Scientist: How does a small helical protein grip a surface where greasy side chains sit among polar groups and exposed backbone? It must cover the former without depriving the latter of hydrogen bonds. Our target is an SMI1/KNR4 family protein from Lachnospiraceae, and the binder has 89 residues.

Target sequence: MGNTKLGFMNVPNGDVIAFDMKESEINPSVVYLSHDDGEGHGYILGKDFNTYLEQLLLVGACGNADWQMLPFCLDAQSGIVSDCENAKEYRKLIGLQI

Starting binder: NIYRILRAQAGSLKGTLDKLREQIEILKARAKKDPAYTEQLKFYAKLAMMAYIAVNYDDPEEAERLIEAVAAMDDVTDDEIDDLLRRLQ

In silico complex, binder last:
């Protein structure tokens, strides 16, 4: 675990959401870090912070644990994708129209 | 540091903060009816606090300190959420 990750949000289960500084120190991607190598470990959640935040809001404000976000990722590199089929189903379930 | 990263996106974050304020209001109402939404409310409140500081604070040392403090918070109180919502208006 090099010093290229900068955590900014603690998940209640002990996981961390962090900036991945490896490619860019100015505009890093947002990644999920599992404390016990869970399924979501190393997933890119967004290509930058604003994109991460916008996609979270467009999904319908899902929770922050890996099992809550992973349904909205197409793969480990896509980030959260608010127009995926799972996000559409989530919005229907919670009563949102977007 | 977290502040520098967020400050670089301050222009985009201004618009996103308006949307975030609206979502926090929705989550606050949901959490009153169903406590299962309390953790989601706190999560989005912390995101909004960090973004708000990055957008609105001019003193880099103070903004950096405040954002680091928010990132380290284990919990967010109802009073802190209400204060955040007032500031976002």
């Amino acid at each position: 675990m090099g010093n290229t990750k900068l955590g900014f949000m603690n998940v209640p289960n002990g996981d961390v959401i962090a900036f991945d500084m490896k490619e860019s120190e100015i505009n890093p991607s947002v990644v999920y870090l599992s404390h016990d190598d869970g399924e979501g470990h190393g997933y890119i959640l967004g290509k930058d912070f604003n994109t991460y935040l916008e996609q979270l809001l467009l999904v319908g404000a899902c929770g922050n644990a890996d099992w809550q976000m992973l349904p909205f990722c197409l793969d480990a590199q896509s980030g959260i994708v608010s127009d995926c089929e799972n996000a559409k189903e989530y919005r229907k379930l919670i009563g949102l129209q977007i | 540091n977290i502040y520098r990263i967020l400050r670089a996106q301050a222009g985009s974050l201004k618009g996103t903060l308006d949307k975030l304020r609206e979502q926090i209001e929705i989550l606050k109402a949901r959490a009153k009816k169903d406590p299962a939404y309390t953790e989601q409310l706190k999560f989005y409140a912390k995101l909004a606090m960090m973004a708000y500081i990055a957008v609105n604070y001019d003193d880099p040392e103070e903004a950096e300190r405040l954002i680091e403090a928010v990132a380290a918070m284990d919990d967010v109180t109802d009073d802190e959420i209400d204060d955040l919502l007032r500031r976002l208006q």

Colleague: Every structure and outcome here is computed, and none is measured. The binder's first helix runs from target Phe8 and Phe19, past Phe49 and Asn50, to Leu57. Its second helix meets target Met9, Leu56 and the loop around Cys62. Each trial is compared with the template, the best design so far.

Scientist: The first trial combines p.Leu6Gln and p.Thr16Ser. Binder Leu6 rests on target Phe49, while Thr16 touches target Leu53 and hydrogen-bonds to Asn50.

Colleague: The pair ranks lower. Gln6 still meets target Phe49, but Ser16 loses the hydrogen bond. Either that loss or a polar amide against an aromatic ring could be responsible.

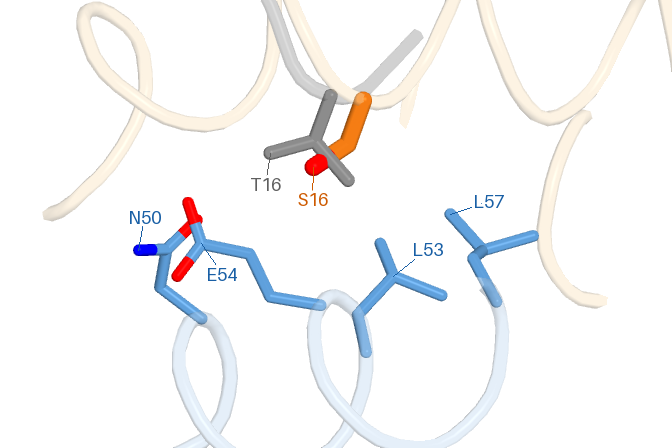
The p.Thr16Ser change near target Asn50 and Leu53, with the old side chain gray, the new one orange and target residues blue. These views use one predicted model apiece and draw its polar contacts as dashes; the text follows the consensus of the predictions, so the two can differ.

Scientist: What about p.Gln40Tyr with p.Tyr44Trp? Both old residues hydrogen-bond to the target backbone, Gln40 at Ala61 and Tyr44 at Cys62, and Tyr44 also contacts Leu56 and Leu57.

Colleague: They come out level in the prediction, so the template stays. Tyr40 bonds to target Gln68 instead, while Trp44 keeps the backbone bond and both leucines. The rings seem to trade contacts without net gain.

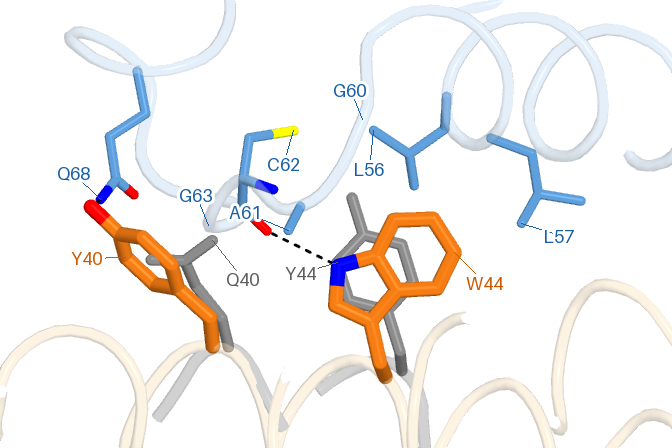
The p.Tyr44Trp and p.Gln40Tyr changes near target Leu56, Cys62 and Gln68.

Scientist: Next come p.Asn1Phe, p.Ile5Phe and p.Arg30Trp. Ile5 sits against target Phe19, Met21 and Pro28; Asn1 and Arg30 only graze target Leu6 and Ile94, respectively.

Colleague: These are predicted to impair binding. Phe1 remains peripheral, Phe5 keeps the same partners, and Trp30 reaches target Ala61. The contacts don't explain the decline.

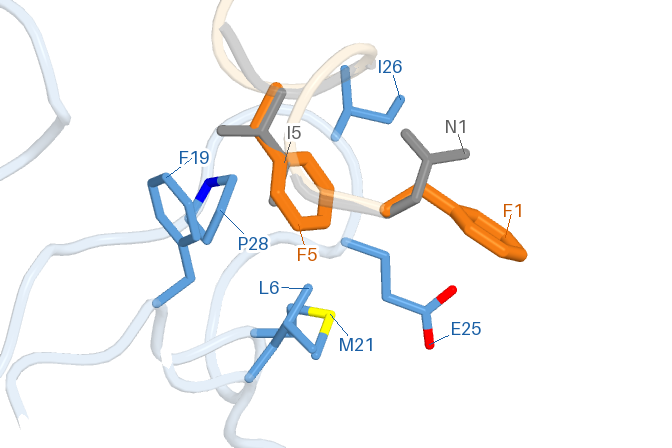
The p.Ile5Phe and p.Asn1Phe changes near target Leu6, Phe19 and Met21.

Scientist: And p.Ile5Phe with p.Tyr44Arg, replacing that same isoleucine and the tyrosine beside target Leu56, Leu57 and Cys62?

Colleague: Predicted binding is essentially unchanged. Phe5 adds target Leu6 and Ile26. Arg44 leaves the leucines but bonds to the target backbone at Gly60 and Cys62, suggesting that a donor can serve here without a ring. Gains and losses may also cancel.

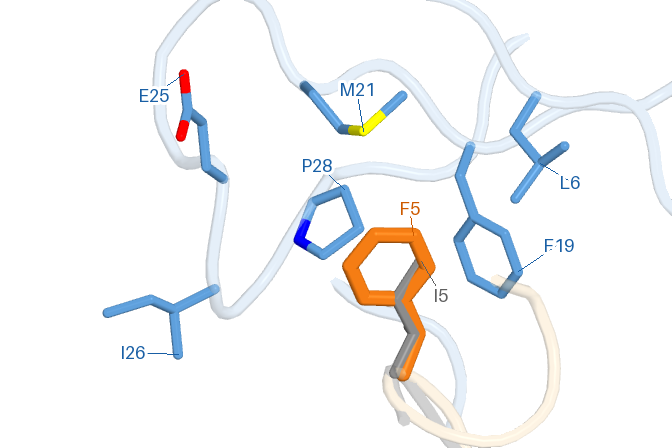
The p.Ile5Phe change among target Leu6, Phe19, Met21, Ile26 and Pro28.

Scientist: What does p.Asp18Pro do? Asp18, in the first helix, has no lasting target contact.

Colleague: It ranks about the same and is not kept. Pro18 also stays clear of the target. Proline often disrupts helices, but no penalty shows here.

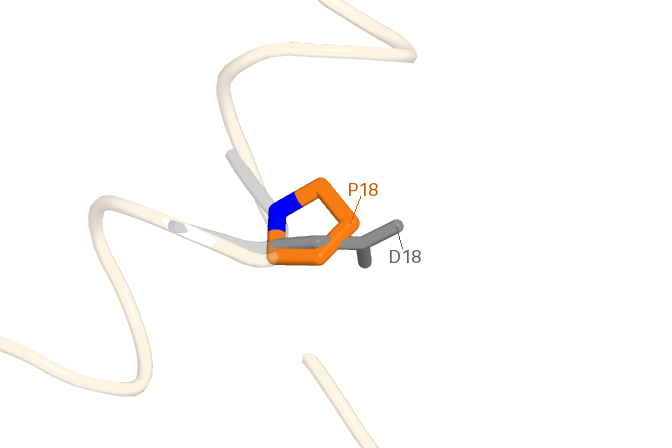
The p.Asp18Pro change, with no target residue near enough to draw.

Scientist: Then p.Leu6His, at the leucine facing target Phe49?

Colleague: It comes out far behind in the prediction. His6 touches target Phe19 and Phe49, but nearby binder Gln9 loses its hydrogen bonds to target Asp48 and the Phe49 backbone. A polar ring probably suits this greasy spot poorly and unsettles its neighbor.

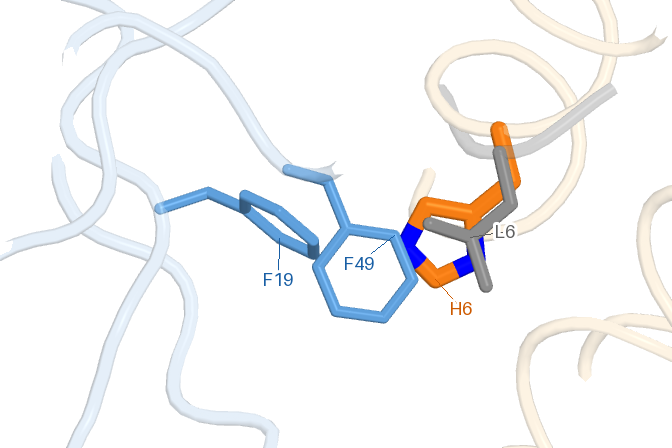
The p.Leu6His change beside target Phe19 and Phe49.

Scientist: How about p.Ile2Val? Ile2 lies against target Leu6 and Phe8.

Colleague: It leaves the ranking about where it is. Val2 retains both partners and adds target Phe19, while binder Ala71 loses Phe8. A smaller hydrophobic residue appears adequate.

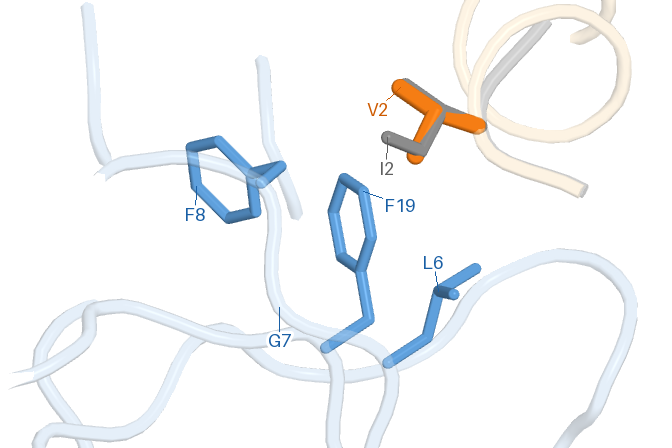
The p.Ile2Val change near target Leu6, Phe8 and Phe19.

Scientist: Consider p.Ile2Glu, p.Thr16Phe and p.Tyr44Met. The old residues contact target Leu6 and Phe8, Asn50 and Leu53, and the Leu56 to Cys62 stretch, respectively.

Colleague: Together they are expected to reduce affinity. Glu2 loses target Phe8, Phe16 spreads to Glu54 and Leu57 but cannot bond to Asn50, and Met44 forfeits the backbone bond and only brushes the leucines. Any of these losses could matter.

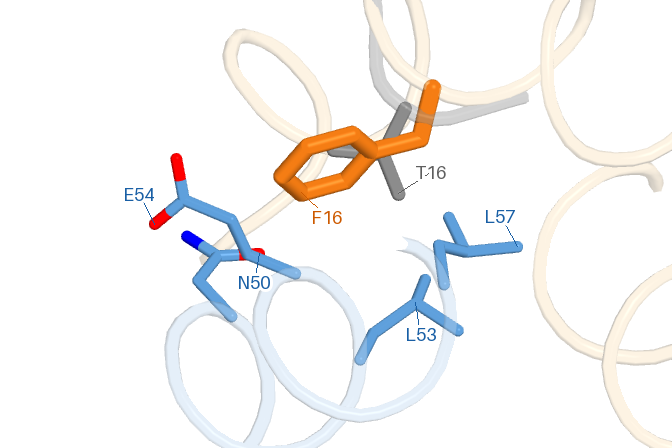
The p.Thr16Phe change near target Asn50, Leu53, Glu54 and Leu57.

Scientist: What of p.Asp18Pro with p.Gln40Met? Asp18 has no partner, while Gln40 touches target Gly63 and bonds to the Ala61 backbone.

Colleague: This pair comes out ahead in the prediction and becomes the template. Met40 nestles against target Ala61 and Cys62. Since the proline alone makes no difference, methionine is the likelier contributor, perhaps because its flexible, nonpolar chain fits the loop.

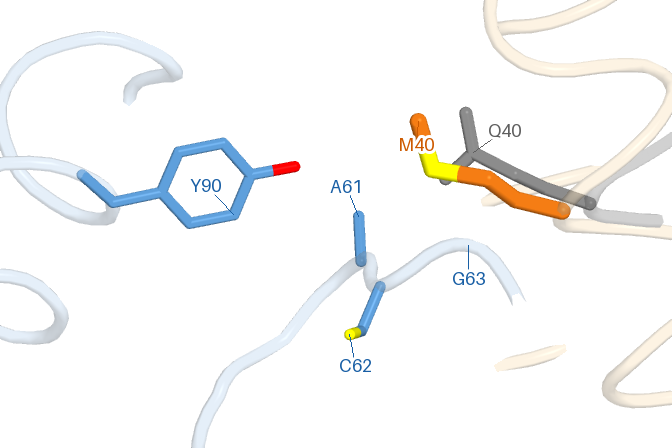
The p.Gln40Met change beside target Ala61, Cys62 and Gly63.

Scientist: Now p.Arg30Leu and p.Glu39Phe. In this template Arg30 touches target Leu96 and bonds to the Ile94 and Gly95 backbone; Glu39 skims target Pro12.

Colleague: No real change in affinity is expected. Leu30 gives up those bonds, while Phe39 covers target Pro12, Gly63 and Asn64. The two effects may offset each other.

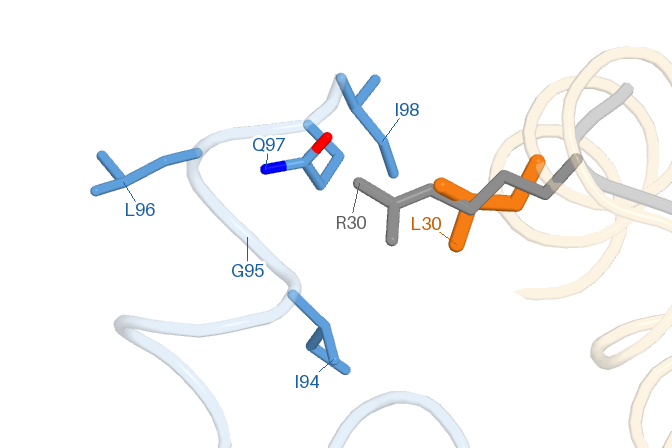
The p.Arg30Leu change near target Ile94, Gly95 and Leu96.

Scientist: And p.Glu39Val, p.Met40Glu and p.Tyr44Leu? Glu39 is marginal, Met40 contacts target Ala61 and Cys62, and Tyr44 bonds to the target backbone at Leu56 and Cys62.

Colleague: They are predicted to destabilize the complex. Val39 hardly engages, Glu40 puts a charge against methionine's former partners, and Leu44 keeps only target Leu57. The charge and the missing hydrogen bonds are both plausible causes.

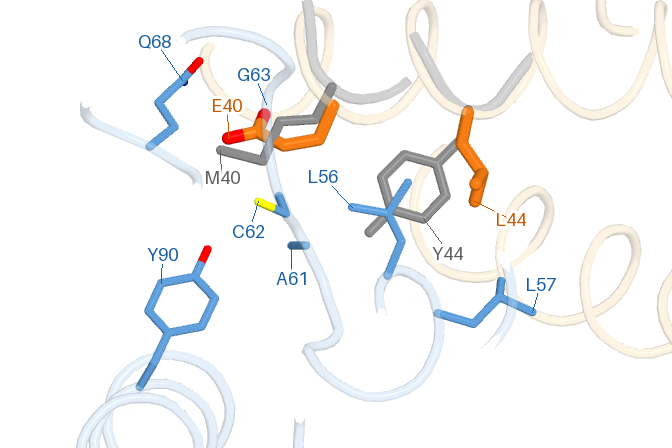
The p.Tyr44Leu and p.Met40Glu changes near target Leu57, Ala61 and Cys62.

Scientist: What happens with p.Leu6Lys and p.Tyr37Arg, whose old side chains meet target Phe49 and Ala61, respectively?

Colleague: The design ranks much lower. Lys6 exchanges target Phe49 for Phe19, Arg37 finds no stable partner, and binder Ile2 and Ile5 lose aromatic contacts. Given the histidine result, I suspect the charge at position 6, though it isn't isolated.

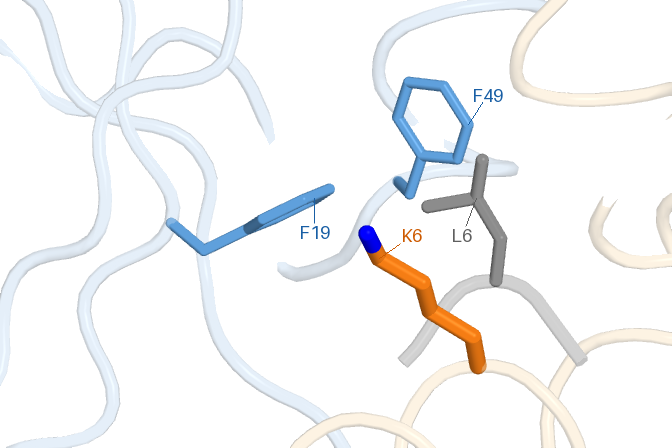
The p.Leu6Lys change near target Phe19 and Phe49.

Scientist: Take p.Gln23Gly. Gln23 leans on target Leu57 and bonds to the Gly60 backbone.

Colleague: It comes out even in the prediction. Gly23 loses the bond and scarcely reaches target Leu57, so the glutamine apparently contributes little overall.

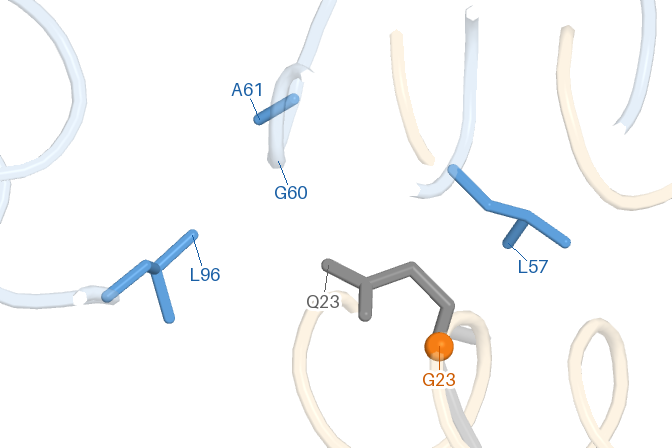
The p.Gln23Gly change near target Leu57 and Gly60.

Scientist: And p.Ala8Gly, where alanine just grazes target Ile26?

Colleague: The rank holds steady, and the template stays. Gly8 has no consistent contact, so that methyl group seems dispensable.

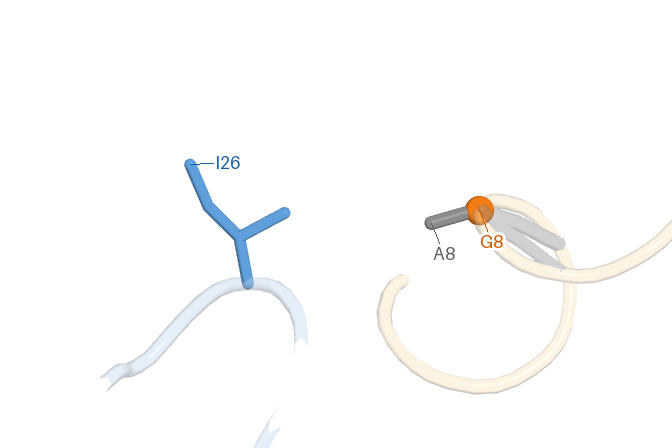
The p.Ala8Gly change near target Ile26.

Scientist: How do p.Gln23Leu and p.Arg30Met fare? Both old residues bond to target backbone, Gln23 at Gly60 and Arg30 at Ile94 and Gly95.

Colleague: They fall behind in the prediction. Leu23 touches only target Leu57, Met30 disengages, and binder Tyr44 loses Leu57. Other trials shed these bonds without penalty, so losing them together, or disturbing Tyr44, may be the cost.

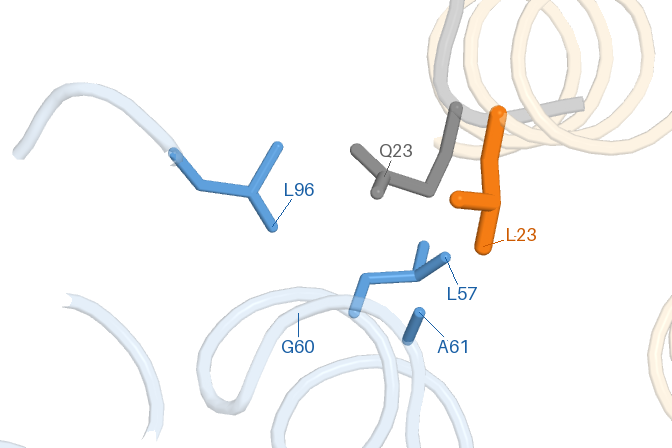
The p.Gln23Leu change near target Leu57, Gly60 and Ala61.

Scientist: What about p.Leu6Lys with p.Lys19Leu? Leu6 contacts target Phe49, and Lys19 forms a salt bridge with target Glu54.

Colleague: These are predicted to impair binding severely. The binder shifts position, Lys6 has no firm partner, and Leu19 loses the salt bridge. Binder Ile2 and Ile5 also lose contacts, again suggesting that position 6 helps seat this end of the helix.

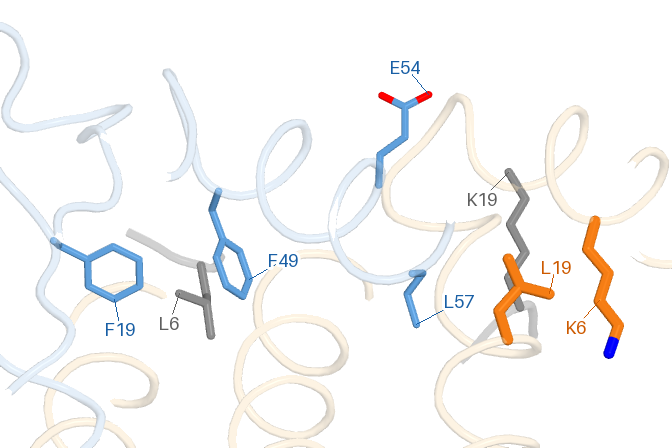
The p.Lys19Leu and p.Leu6Lys changes near target Glu54, Leu57, Phe19 and Phe49.

Scientist: Then p.Ile2Met, replacing the isoleucine on target Leu6 and Phe8?

Colleague: It is expected to enhance affinity and joins the template. Met2 keeps both partners and adds target Phe19. Valine reaches the same three without benefit, so the advantage may lie in how a longer, flexible chain fits them.

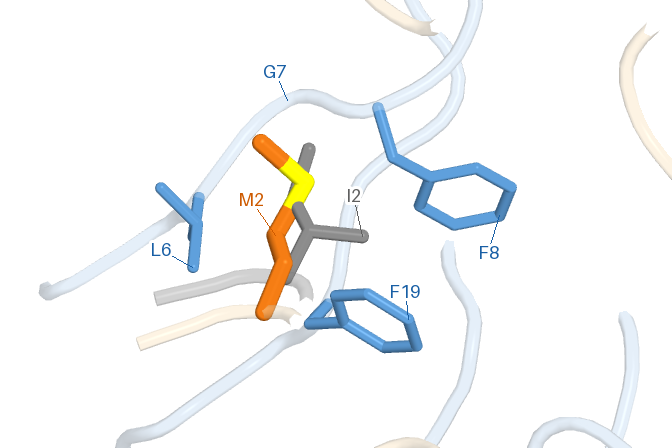
The p.Ile2Met change against target Leu6, Phe8 and Phe19.

Scientist: And p.Gln23Met, p.Arg30Glu and p.Ala54Gly? Here Gln23 touches target Leu57 and Ala61, Arg30 brushes target Ile94, and Ala54 has no regular contact.

Colleague: They are predicted to stabilize the complex, and all three are kept. Met23 extends to target Gly60 and Ile98, Glu30 meets target Leu96, and Gly54 stays out of contact. Binder Lys19 and Glu22 also reach target Ile98. Covering the target's tail may explain the gain, but no single change can be credited.

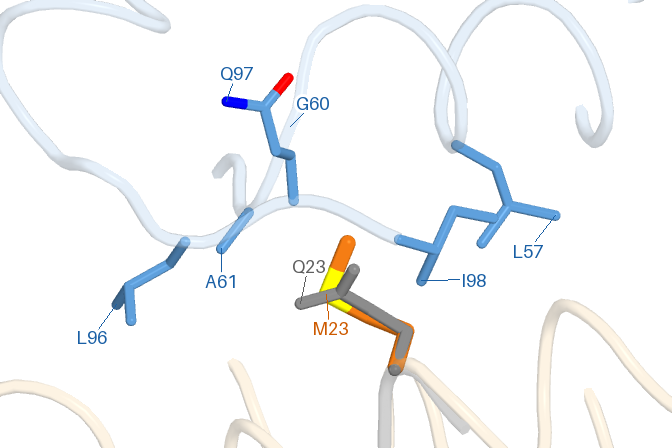
The p.Gln23Met change among target Leu57, Gly60, Ala61 and Ile98.

Scientist: Which design is best overall?

Colleague: This latest template, which ranks far higher than the start and has a confidently predicted interface. It carries p.Ile2Met, p.Asp18Pro, p.Gln23Met, p.Arg30Glu, p.Gln40Met and p.Ala54Gly.

Final binder: NMYRILRAQAGSLKGTLPKLREMIEILKAEAKKDPAYTEMLKFYAKLAMMAYIGVNYDDPEEAERLIEAVAAMDDVTDDEIDDLLRRLQ

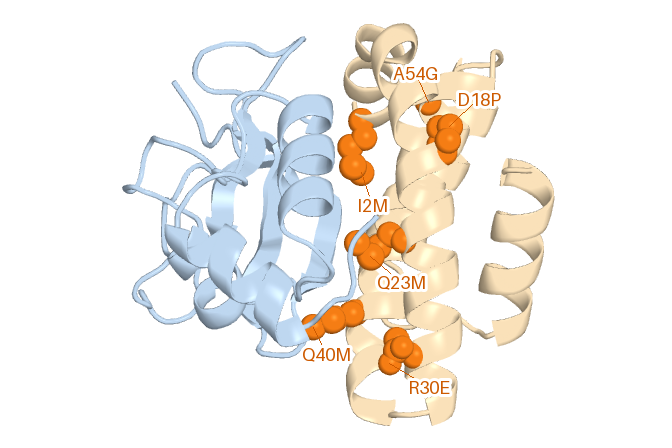
The final complex, with the target pale blue, the binder pale orange and side chains differing from the start as orange spheres.

Scientist: So what does this target want from a binder?

Colleague: The predictions favor nonpolar side chains along its hydrophobic surface: binder Met2 and Ile5 around target Phe19, and especially Leu6 on target Phe49. Methionine also features at binder position 40, against the Cys62 loop, and at 23, toward target Ile98. Binder Leu13, Phe43 and Leu47 cover target Phe49, Met9 and Leu53, though they are never varied.

Polar partners accompany that packing: binder Gln9 and Thr16 around target Asn50, Lys19 opposite target Glu54, and a donor such as Tyr44 for the Cys62 backbone. Above all, the predictions argue against polar or charged residues at binder position 6. Less firmly, since these come in combinations, they disfavor glutamate at 2 or 40 and side chains that lose the hydrogen bonds at 16 or 44.